The target is a GNAT-family N-acetyltransferase from Archaea, possibly one domain of a longer protein; enzymes of this family transfer acetyl groups from acetyl-CoA.
Target sequence: MVVRRSRMAKPGEDLPAGYFATRYQTLRQPLGFPAGAEHIADDGQALHAWVGVDGEVVAVGRAHLIPPDEDGSAADHAGADAATCPAFAPLNGADDFPTPDELRPAFQIRQMGTLEKWRRQGCARDILELLETGARTQWGCASGWLQARLPAITFYERMGWTAFGPTYEVEGIGPHVSMYKLCR
The binder is a 65-residue minibinder, and this is the first parent sequence.
Starting binder sequence: MITVQEVINDEELLEAWADRVLSARLKRKLMEEEREFRRKVGGGKRVSPELAIAFMSEFIQKYFD

Backbone model:
């Protein structure tokens, strides 16, 4: 019998030994980055979720509070064509698009990765649910934001996320779209 | 296995790694940012693992996921 557990850590809580190794293996190593590139400066302020199978971390993800005093200019790492987090700026006055006041406080999902042999088995869903719930309880977030690779759009749509803005290229990785979700 | 600390503390290794992994445009951005980073920390000094990781993490955040 395989024992599978989905877990989350609050900001600053200890993470299981394999957490960062799985982030490296899924998100850094395929791009050729050196060991150590799996660490992110604000990991201590983020929520982290993972799936463990018989003590091995097989999937990971994180969420962080989008700083309430930021104007969003630093979050646009995909270039001028990328749709930024709508909580920072109105998405060009589109009808029925939520206002910044309706979106804040907001969280961003980052660093979603699942080991190849465990893909399509609900790991990412479990992680995303934990992170969404955690962002609501930890920070009172009204919405979430993320940048999805095109193959992942259907997964996020099934989880209630909505694509907005243009498709844009992230150099070295591929085409992406921004997505948001209202937390009720 | 090559580490971030090794890459950041050896310019020949940094350039060889960047040639293999990055586009020419991204390599130029990396070398510009590394030069500025070196100016801040004092040129010629060996950079701690923590600072090397912070530099690499910031570069990745700007251009990747």
């Amino acid at each position: 019998m395989v024992v599978r557990r989905s877990r989350m850590a609050k900001p600053g809580e200890d993470l299981p030994a394999g957490y960062f190794a799985t982030r490296y293996q899924t998100l850094r190593q395929p791009l050729g980055f050196p060991a150590g590139a799996e660490h992110i400066a604000d990991d201590g302020q983020a929520l982290h979720a993972w799936v463990g199978v018989d003590g091995e971390v097989v999937a990971v993800g994180r969420a962080h509070l989008i700083p309430p005093d930021e104007d969003g200019s630093a979050a646009d790492h995909a270039g001028a064509d990328a749709a930024t987090c709508p909580a920072f700026a109105p998405l060009n006055g589109a009808d029925d698009f939520p206002t910044p006041d309706e979106l804040r406080p907001a969280f961003q999902i980052r660093q979603m990765g699942t080991l190849e042999k465990w893909r399509r088995q609900g790991c990412a869903r479990d992680i995303l649910e934990l992170l969404e719930t955690g962002a609501r309880t930890q920070w009172g977030c009204a919405s979430g934001w993320l940048q999805a690779r095109l193959p992942a759009i259907t997964f996020y749509e099934r989880m209630g996320w909505t694509a907005f803005g243009p498709t844009y290229e992230v150099e070295g990785i591929g085409p992406h779209v921004s997505m948001y979700k209202l937390c009720r | 296995m090559i580490t971030v600390q090794e890459v950041i503390n050896d310019e020949e290794l940094l350039e060889a790694w960047a040639d293999r992994v990055l586009s020419a445009r991204l390599k130029r951005k990396l070398m510009e940012e590394e030069r500025e980073f070196r100016r801040k920390v004092g040129g010629g000094k060996r950079v701690s693992p923590e600072l090397a990781i912070a530099f690499m993490s910031e570069f990745i955040q700007k251009y990747f996921d």

The site centers on the target loop from Gly32 to Ala37, where Phe33 and Pro34 offer a nonpolar surface. Around it lie Arg28 and Leu31 on a helix, Arg110, Val170 and Ile173 on strands, and the acidic Glu171 in a loop. The binder's Trp17, Met56 and Ile60 cover Phe33, its Ile2 and Val4 pair backbone to backbone with Ala35, and its Arg25 forms a salt bridge with Glu171. Every structure and every change in binding described here is computed by a model that scores predicted interfaces; none is measured.

Problem: A mutant carries leucine in place of Val21 and histidine in place of Ser23. In the parent sequence, Val21 sits on helix 2 against the target's Gly32, and Ser23, in the next loop, hydrogen-bonds to Glu171. Can larger side chains serve here?

Solution: Predicted binding is much weaker, and the parent sequence stays. The model settles on no reliable placement for this mutant, so there are no new contacts to read. Crowding beside Gly32 is one possible reason, but the two substitutions can't be separated.

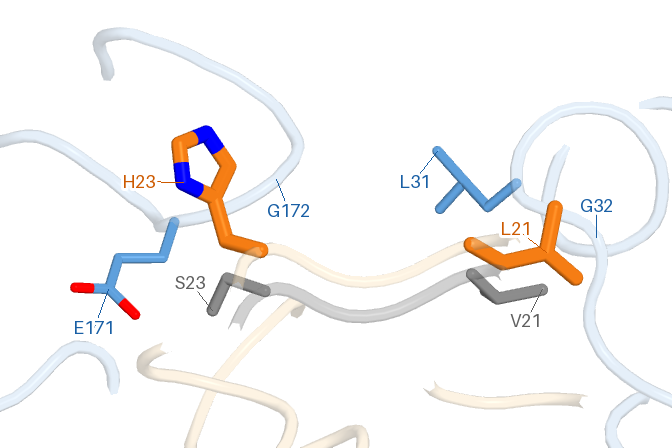
Leucine in place of Val21 and histidine in place of Ser23, with the old side chains gray, the new ones orange and target residues Leu31, Gly32, Glu171 and Gly172 blue. Each close-up shows one of several predicted models, with close polar atoms joined by dashes; the text goes by what most predictions agree on, which may be fewer bonds.

Problem: The binder's tail changes next, with tyrosine in place of Phe64 and proline in place of Asp65. Phe64 rests on the target's Phe33 and Ile173, while the backbone of Asp65 hydrogen-bonds to Arg28 and Gln111. What do a hydroxyl and a rigid, uncharged residue do here?

Solution: This mutant is expected to be a stronger binder, and it becomes the parent sequence. Tyr64 keeps both contacts, adds Leu31, and gains a backbone hydrogen bond to Arg110. Pro65 gives up Arg28 but keeps Gln111 and now lies against Gln147 and Val170. Nonpolar contact with Val170 probably suits proline better than a charged aspartate, though the pair is tested only together.

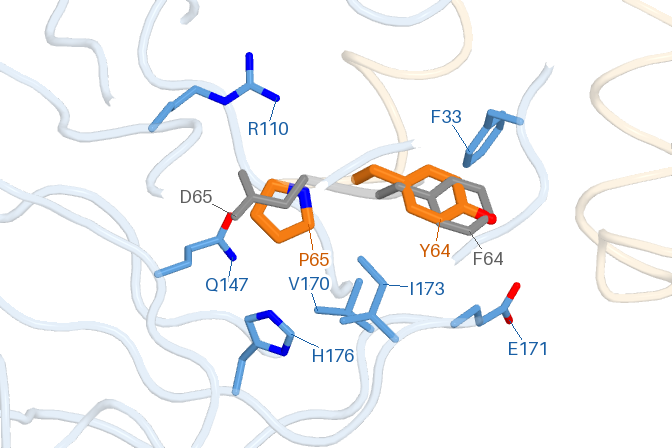
Tyrosine in place of Phe64 and proline in place of Asp65, near target residues Phe33, Arg110, Gln147, Val170, Glu171, Ile173 and His176.

Problem: Now asparagine stands in place of Ser23 and histidine in place of Lys62. Ser23 hydrogen-bonds to the target's Glu171; Lys62, on helix 4, only grazes His77. Does a longer polar side chain hold Glu171 as well?

Solution: The pair is predicted to destabilize the complex severely, so the parent sequence is kept. Yet Asn23 keeps the hydrogen bond and gains contact with Glu171, and His62 merely skims His77 and Ala78. Ile53 loses its contact with Gly36, but these changes don't account for so large a drop.

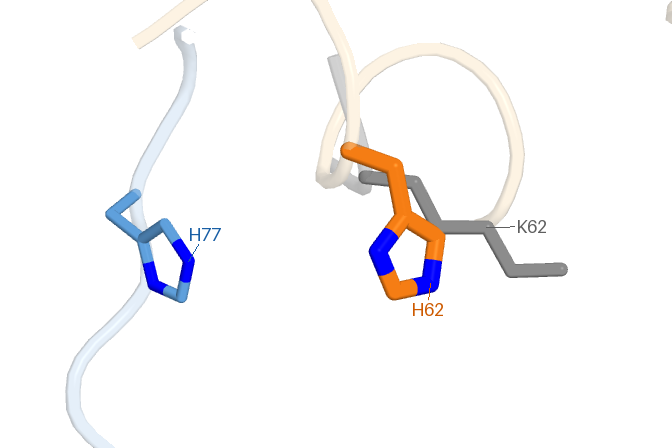
Histidine in place of Lys62, beside target residue His77.

Problem: Take histidine in place of Val21 and leucine in place of Ile60. Val21 touches Gly32, and Ile60, on helix 4, covers Arg28, Phe33 and Ala37 of the target. Is one branched nonpolar side chain as good as another at position 60?

Solution: This mutant is expected to be a much weaker binder, and the parent sequence stands. His21 still meets Gly32, but Leu60 keeps only Phe33. Ile53 also loses Gly36, and Ser57 loses its hydrogen bond to the backbone of His39. The shape of leucine may fit this surface less well, although His21 could share the blame.

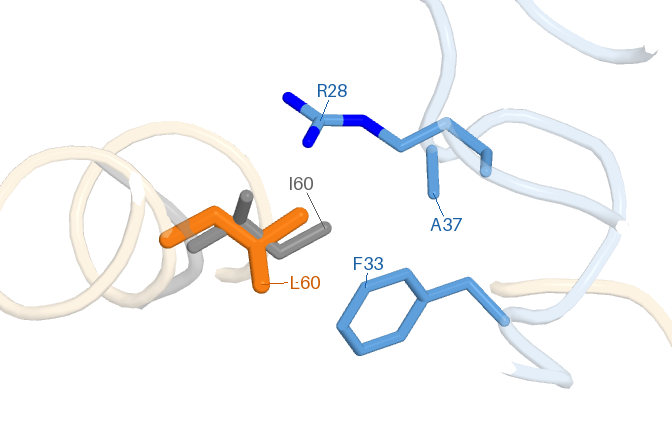
Leucine in place of Ile60, near target residues Arg28, Phe33 and Ala37.

Problem: Two polar substitutions come together, asparagine in place of Val4 and arginine in place of Ser23. Val4 lies on helix 1 against Pro34, Gly36 and Ala37 and pairs through its backbone with Ala35; Ser23 hydrogen-bonds to Glu171. Could the positive charge near Glu171 pay for the lost nonpolar surface?

Solution: Predicted binding falls a long way, leaving the parent sequence in place. No dependable pose emerges, so the fate of either contact is unknown. Polar asparagine is likely a poor match for the nonpolar surface around Pro34, but Arg23 may contribute too.

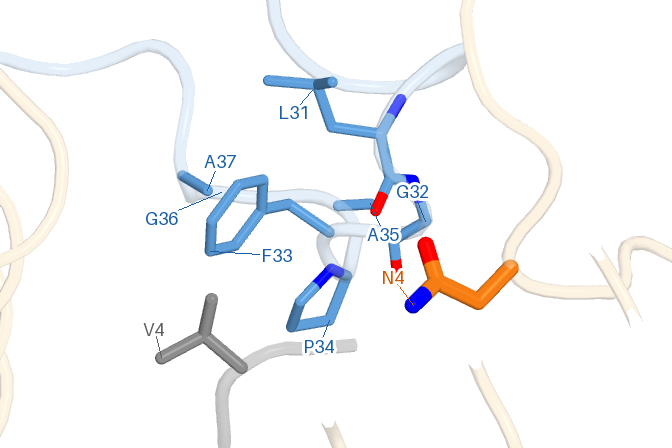
Asparagine in place of Val4, laid onto the earlier design's pose, near target residues Leu31, Gly32, Phe33, Pro34, Ala35, Gly36 and Ala37.

Problem: A mutant has arginine in place of Val21 and glutamate in place of Leu22. Val21 touches Gly32, and its loop neighbor Leu22 makes only slight contact with Phe33. Do charges work at this edge of the site?

Solution: The complex is predicted to be strongly destabilized, and the parent sequence remains. Arg21 does hydrogen-bond to the backbone of Leu31, but Glu22 makes no lasting contact. Met56 gains Pro34 and Ala37, and Pro65 gains His176, while Met1 loses Tyr24, Ile2 loses Pro34 and Ile53 loses Gly36. Charge replacing nonpolar surface is a plausible cause.

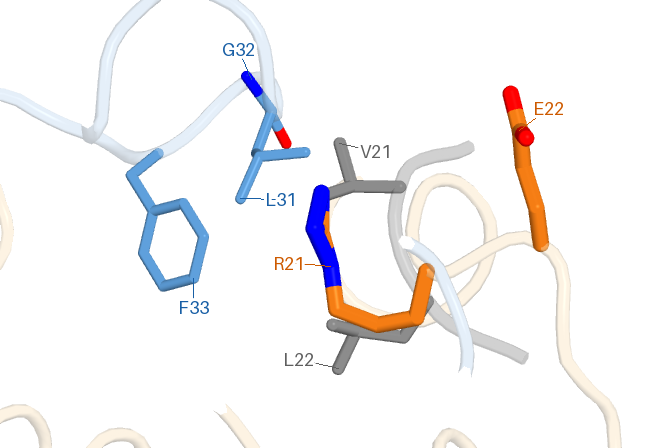
Arginine in place of Val21 and glutamate in place of Leu22, near target residues Leu31, Gly32 and Phe33.

Problem: Two small additions follow, isoleucine in place of Val4 and threonine in place of Ser57. Val4 touches Pro34, Gly36 and Ala37 and pairs with Ala35, while the side chain of Ser57, on helix 4, hydrogen-bonds to the backbone of His39. Does a little extra bulk help?

Solution: Predicted binding is weaker, so this mutant is set aside. Ile4 reproduces every contact of Val4. Thr57 touches Ala37 and His39 but loses the hydrogen bond, and Ile53 and Ile60 lose Gly36 and Ala37 respectively. The missing hydrogen bond is a likely part of the cost.

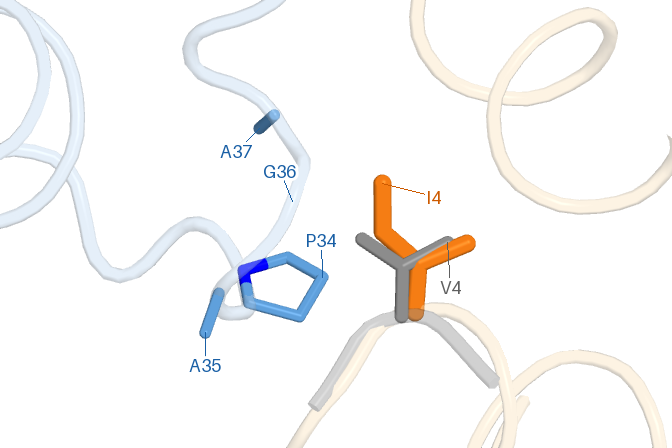
Isoleucine in place of Val4, near target residues Pro34, Ala35, Gly36 and Ala37.

Problem: Here alanine takes the place of Arg25 and arginine the place of Tyr64. Arg25, on helix 3, forms a salt bridge with the target's Glu171; Tyr64 covers Leu31, Phe33 and Ile173. What happens when one positive charge goes and another arrives elsewhere?

Solution: The mutant is expected to bind far more weakly, and the parent sequence holds. Ala25 reaches nothing on the target, and Arg64 keeps only Ile173. Losses also appear at Ile53, Ile60 and the backbone of Pro65. Giving up both a charge pair and an aromatic contact fits the result.

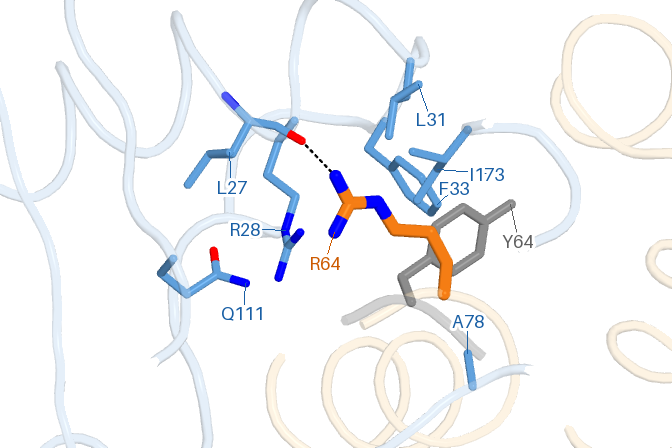
Arginine in place of Tyr64, near target residues Leu27, Arg28, Leu31, Phe33, Ala78, Gln111 and Ile173.

Problem: On helix 4, tryptophan goes in place of Ser57 and aspartate in place of Gln61. Ser57 hydrogen-bonds to the backbone of His39, and Gln61 brushes Ile40, Ala41, Asp42 and Arg110. Are a large ring and a negative charge useful here?

Solution: Predicted binding is much weaker, and the parent sequence is unchanged. Trp57 spreads over His39, Ile40 and Ala41, and Asp61 forms a salt bridge with Arg110, yet neither rescues the mutant. The bulk of tryptophan and the loss of serine's hydrogen bond may outweigh the new contacts.

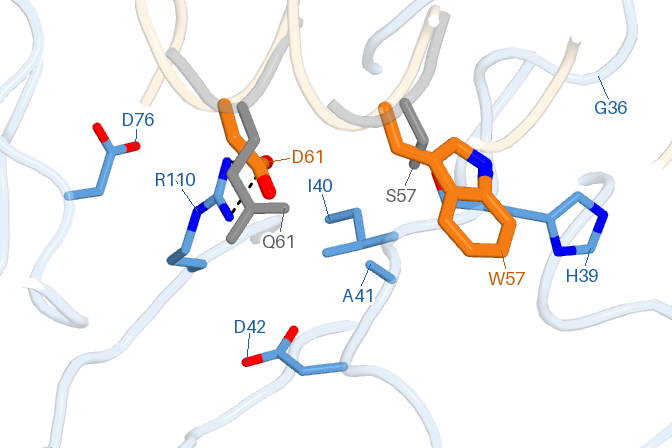
Tryptophan in place of Ser57 and aspartate in place of Gln61, near target residues Gly36, His39, Ile40, Ala41, Asp42, Asp76 and Arg110.

Problem: Lysine in place of Leu22 is joined by valine in place of Tyr63. Both old residues sit at the margin: Leu22 skims Phe33 and Tyr63, on helix 4, skims Val170. Are such positions free to change?

Solution: Apparently not as a pair: the complex is predicted to be greatly destabilized, and the parent sequence continues. The model finds no trustworthy pose, and the slight contacts of the old residues don't explain the loss.

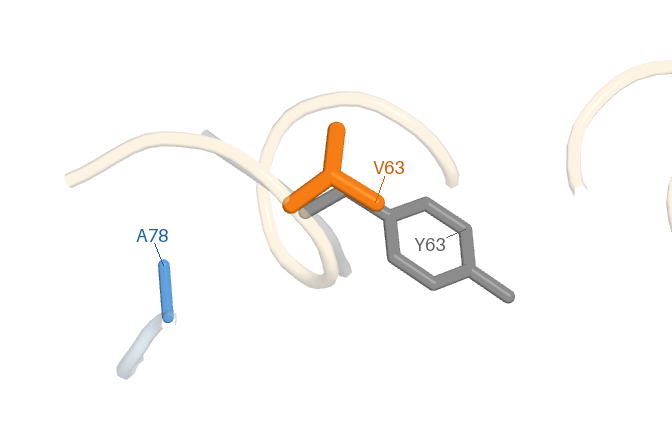
Valine in place of Tyr63, near target residue Ala78.

Problem: Next come aspartate in place of Ala16 and glutamate in place of Gln61. Ala16, on helix 2, makes no lasting contact with the target, and Gln61 lies loosely near Ile40, Ala41, Asp42 and Arg110. Does a negative charge at position 61 pay in this setting?

Solution: Predicted binding is stronger, and this mutant becomes the parent sequence. Glu61 forms a salt bridge with Arg110, while Asp16 still touches nothing. Tyr64 loses its backbone hydrogen bond to Arg110. The pairing of opposite charges is the likeliest benefit, though Asp16 isn't tested apart.

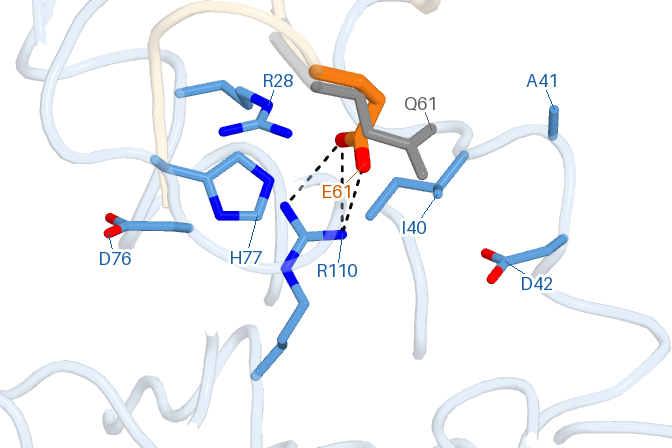
Glutamate in place of Gln61, near target residues Arg28, Ile40, Ala41, Asp42, Asp76, His77 and Arg110.

Problem: On helix 3, phenylalanine stands in place of Leu26 and glutamine in place of Lys29. Leu26 lies against Glu171; Lys29 has no lasting contact. Is an aromatic ring a better neighbor for Glu171?

Solution: The substitutions are predicted to destabilize the complex, so the parent sequence is retained. Phe26 still touches Glu171 and Gln29 touches nothing. Val7 loses Pro34 and Tyr64 loses Leu31, but why these distant contacts fade isn't clear.

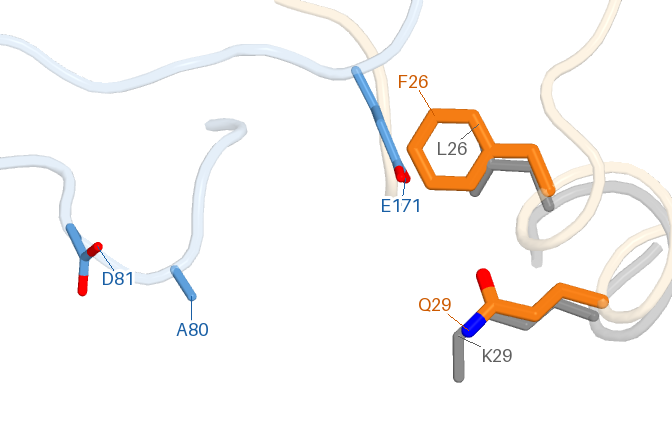
Phenylalanine in place of Leu26 and glutamine in place of Lys29, near target residues Ala80, Asp81 and Glu171.

Problem: Consider valine in place of Ile2 and arginine in place of Glu61. Ile2 touches Pro34 and pairs through its backbone with Ala35; Glu61 holds Arg110 in a salt bridge. Can a reversed charge find another partner?

Solution: It can, but the mutant is still expected to be a weaker binder, and the parent sequence stays. Arg61 forms a salt bridge with Asp76, and Val2 keeps the backbone pairing but loses Pro34. Ile53, Ser57 and Ile60 pick up contacts, while Val7 loses Pro34 and Ile53 loses Gly36. Placing a positive charge near Arg110 probably offsets the new pairing.

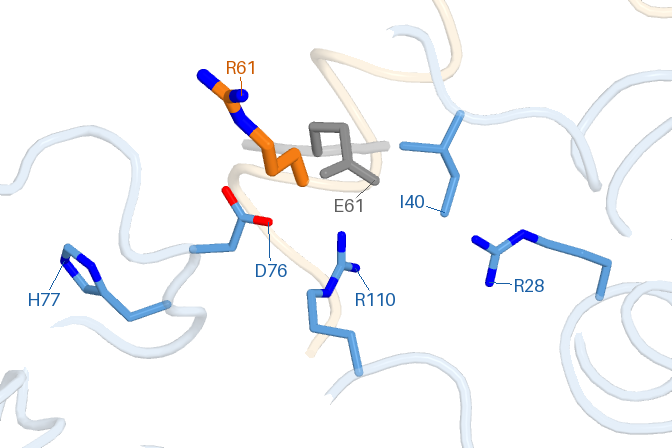
Arginine in place of Glu61, near target residues Arg28, Ile40, Asp76, His77 and Arg110.

Problem: Helix 3 now takes methionine in place of Arg25 and isoleucine in place of Leu26. Arg25 forms a salt bridge with Glu171, and Leu26 lies against the same residue. Can nonpolar side chains alone hold this corner?

Solution: Predicted binding is much weaker, and the parent sequence is kept. The predicted pose is too uncertain to show new contacts. Methionine has no charge to offer Glu171, a likely part of the loss, but Ile26 changes at the same time.

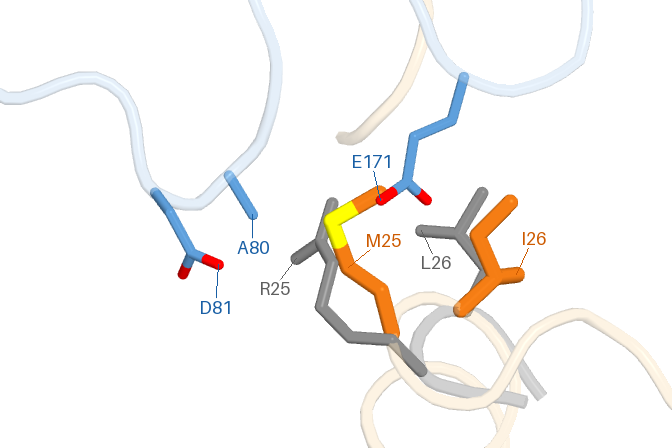
Methionine in place of Arg25 and isoleucine in place of Leu26, laid onto the earlier design's pose, near target residues Ala80, Asp81 and Glu171.

Problem: Glutamine appears twice, in place of Glu61 and in place of Tyr64. Glu61 forms the salt bridge with Arg110, and Tyr64 covers Leu31, Phe33 and Ile173. Is neutral polarity enough at both places?

Solution: The complex is predicted to be heavily destabilized, so the parent sequence persists. Gln61 makes only passing contact with Ile40, Asp76 and Arg110; Gln64 keeps Phe33 and Ile173 but loses Leu31. Small gains at Ser57 and Ile60 don't compensate. The lost charge pair and lost aromatic ring both fit the outcome.

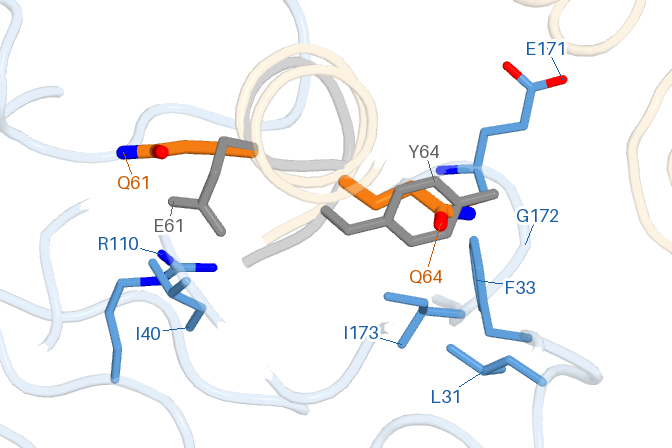
Glutamine in place of Glu61 and in place of Tyr64, near target residues Leu31, Phe33, Ile40, Arg110, Glu171, Gly172 and Ile173.

Problem: Threonine goes in place of Ser23 and lysine in place of Leu26. Ser23 hydrogen-bonds to Glu171, and Leu26 lies against it. How does Glu171 respond to a slightly larger hydroxyl residue and an added positive charge?

Solution: This mutant is predicted to stabilize the complex and replaces the parent sequence. Thr23 keeps the hydrogen bond and adds contact with Glu171. Lys26 also touches Glu171 and hydrogen-bonds to its backbone, while Arg25 and Ile60 gain contact with Glu171 and Arg28. A positive charge beside an acidic residue is a sensible reason, though Thr23 may share the credit.

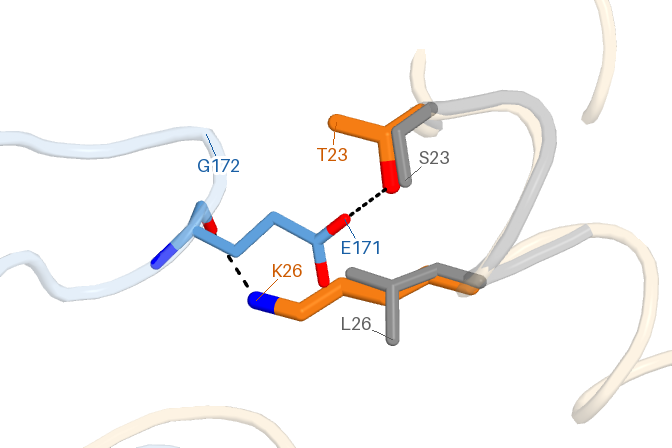
Threonine in place of Ser23 and lysine in place of Leu26, near target residues Glu171 and Gly172.

This last mutant is the best overall, and its predicted binding is much stronger than that of the starting design. It carries Asp16, Thr23, Lys26, Glu61, Tyr64 and Pro65.
Final binder sequence: MITVQEVINDEELLEDWADRVLTARKKRKLMEEEREFRRKVGGGKRVSPELAIAFMSEFIEKYYP

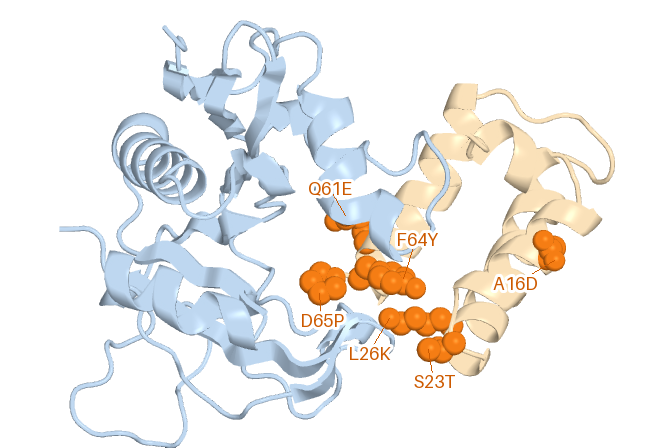
The whole final complex, with the target pale blue, the binder pale orange and the side chains that differ from the start shown as orange spheres.

What does this target want from a binder? Around Phe33 and Pro34, the predictions favor nonpolar cover from Trp17, Met56 and Ile60, with Ile2 and Val4 beside Ala35. Val4 and Ile60 do best as they are, and even close relatives fare worse in the pairs tried. Val21 seems to need to stay small and nonpolar beside Gly32, since leucine, histidine and arginine all appear in much weaker mutants.

Glu171 favors a positive charge at position 25, where alanine and methionine both accompany large losses. It also appears to welcome lysine at position 26 and a small hydroxyl residue at position 23. Near Arg110, glutamate is the best choice seen at position 61; aspartate makes the same salt bridge but fails alongside Trp57. Position 64 favors an aromatic side chain, tyrosine above all, and proline follows it well. Serine at position 57 is best left alone.

The things to avoid are bulk beside Gly32, polar side chains against Pro34, and loss of the charges that meet Glu171 and Arg110. Because substitutions are tried in pairs, each of these lessons is a computed tendency that single changes, and then experiments, would need to test.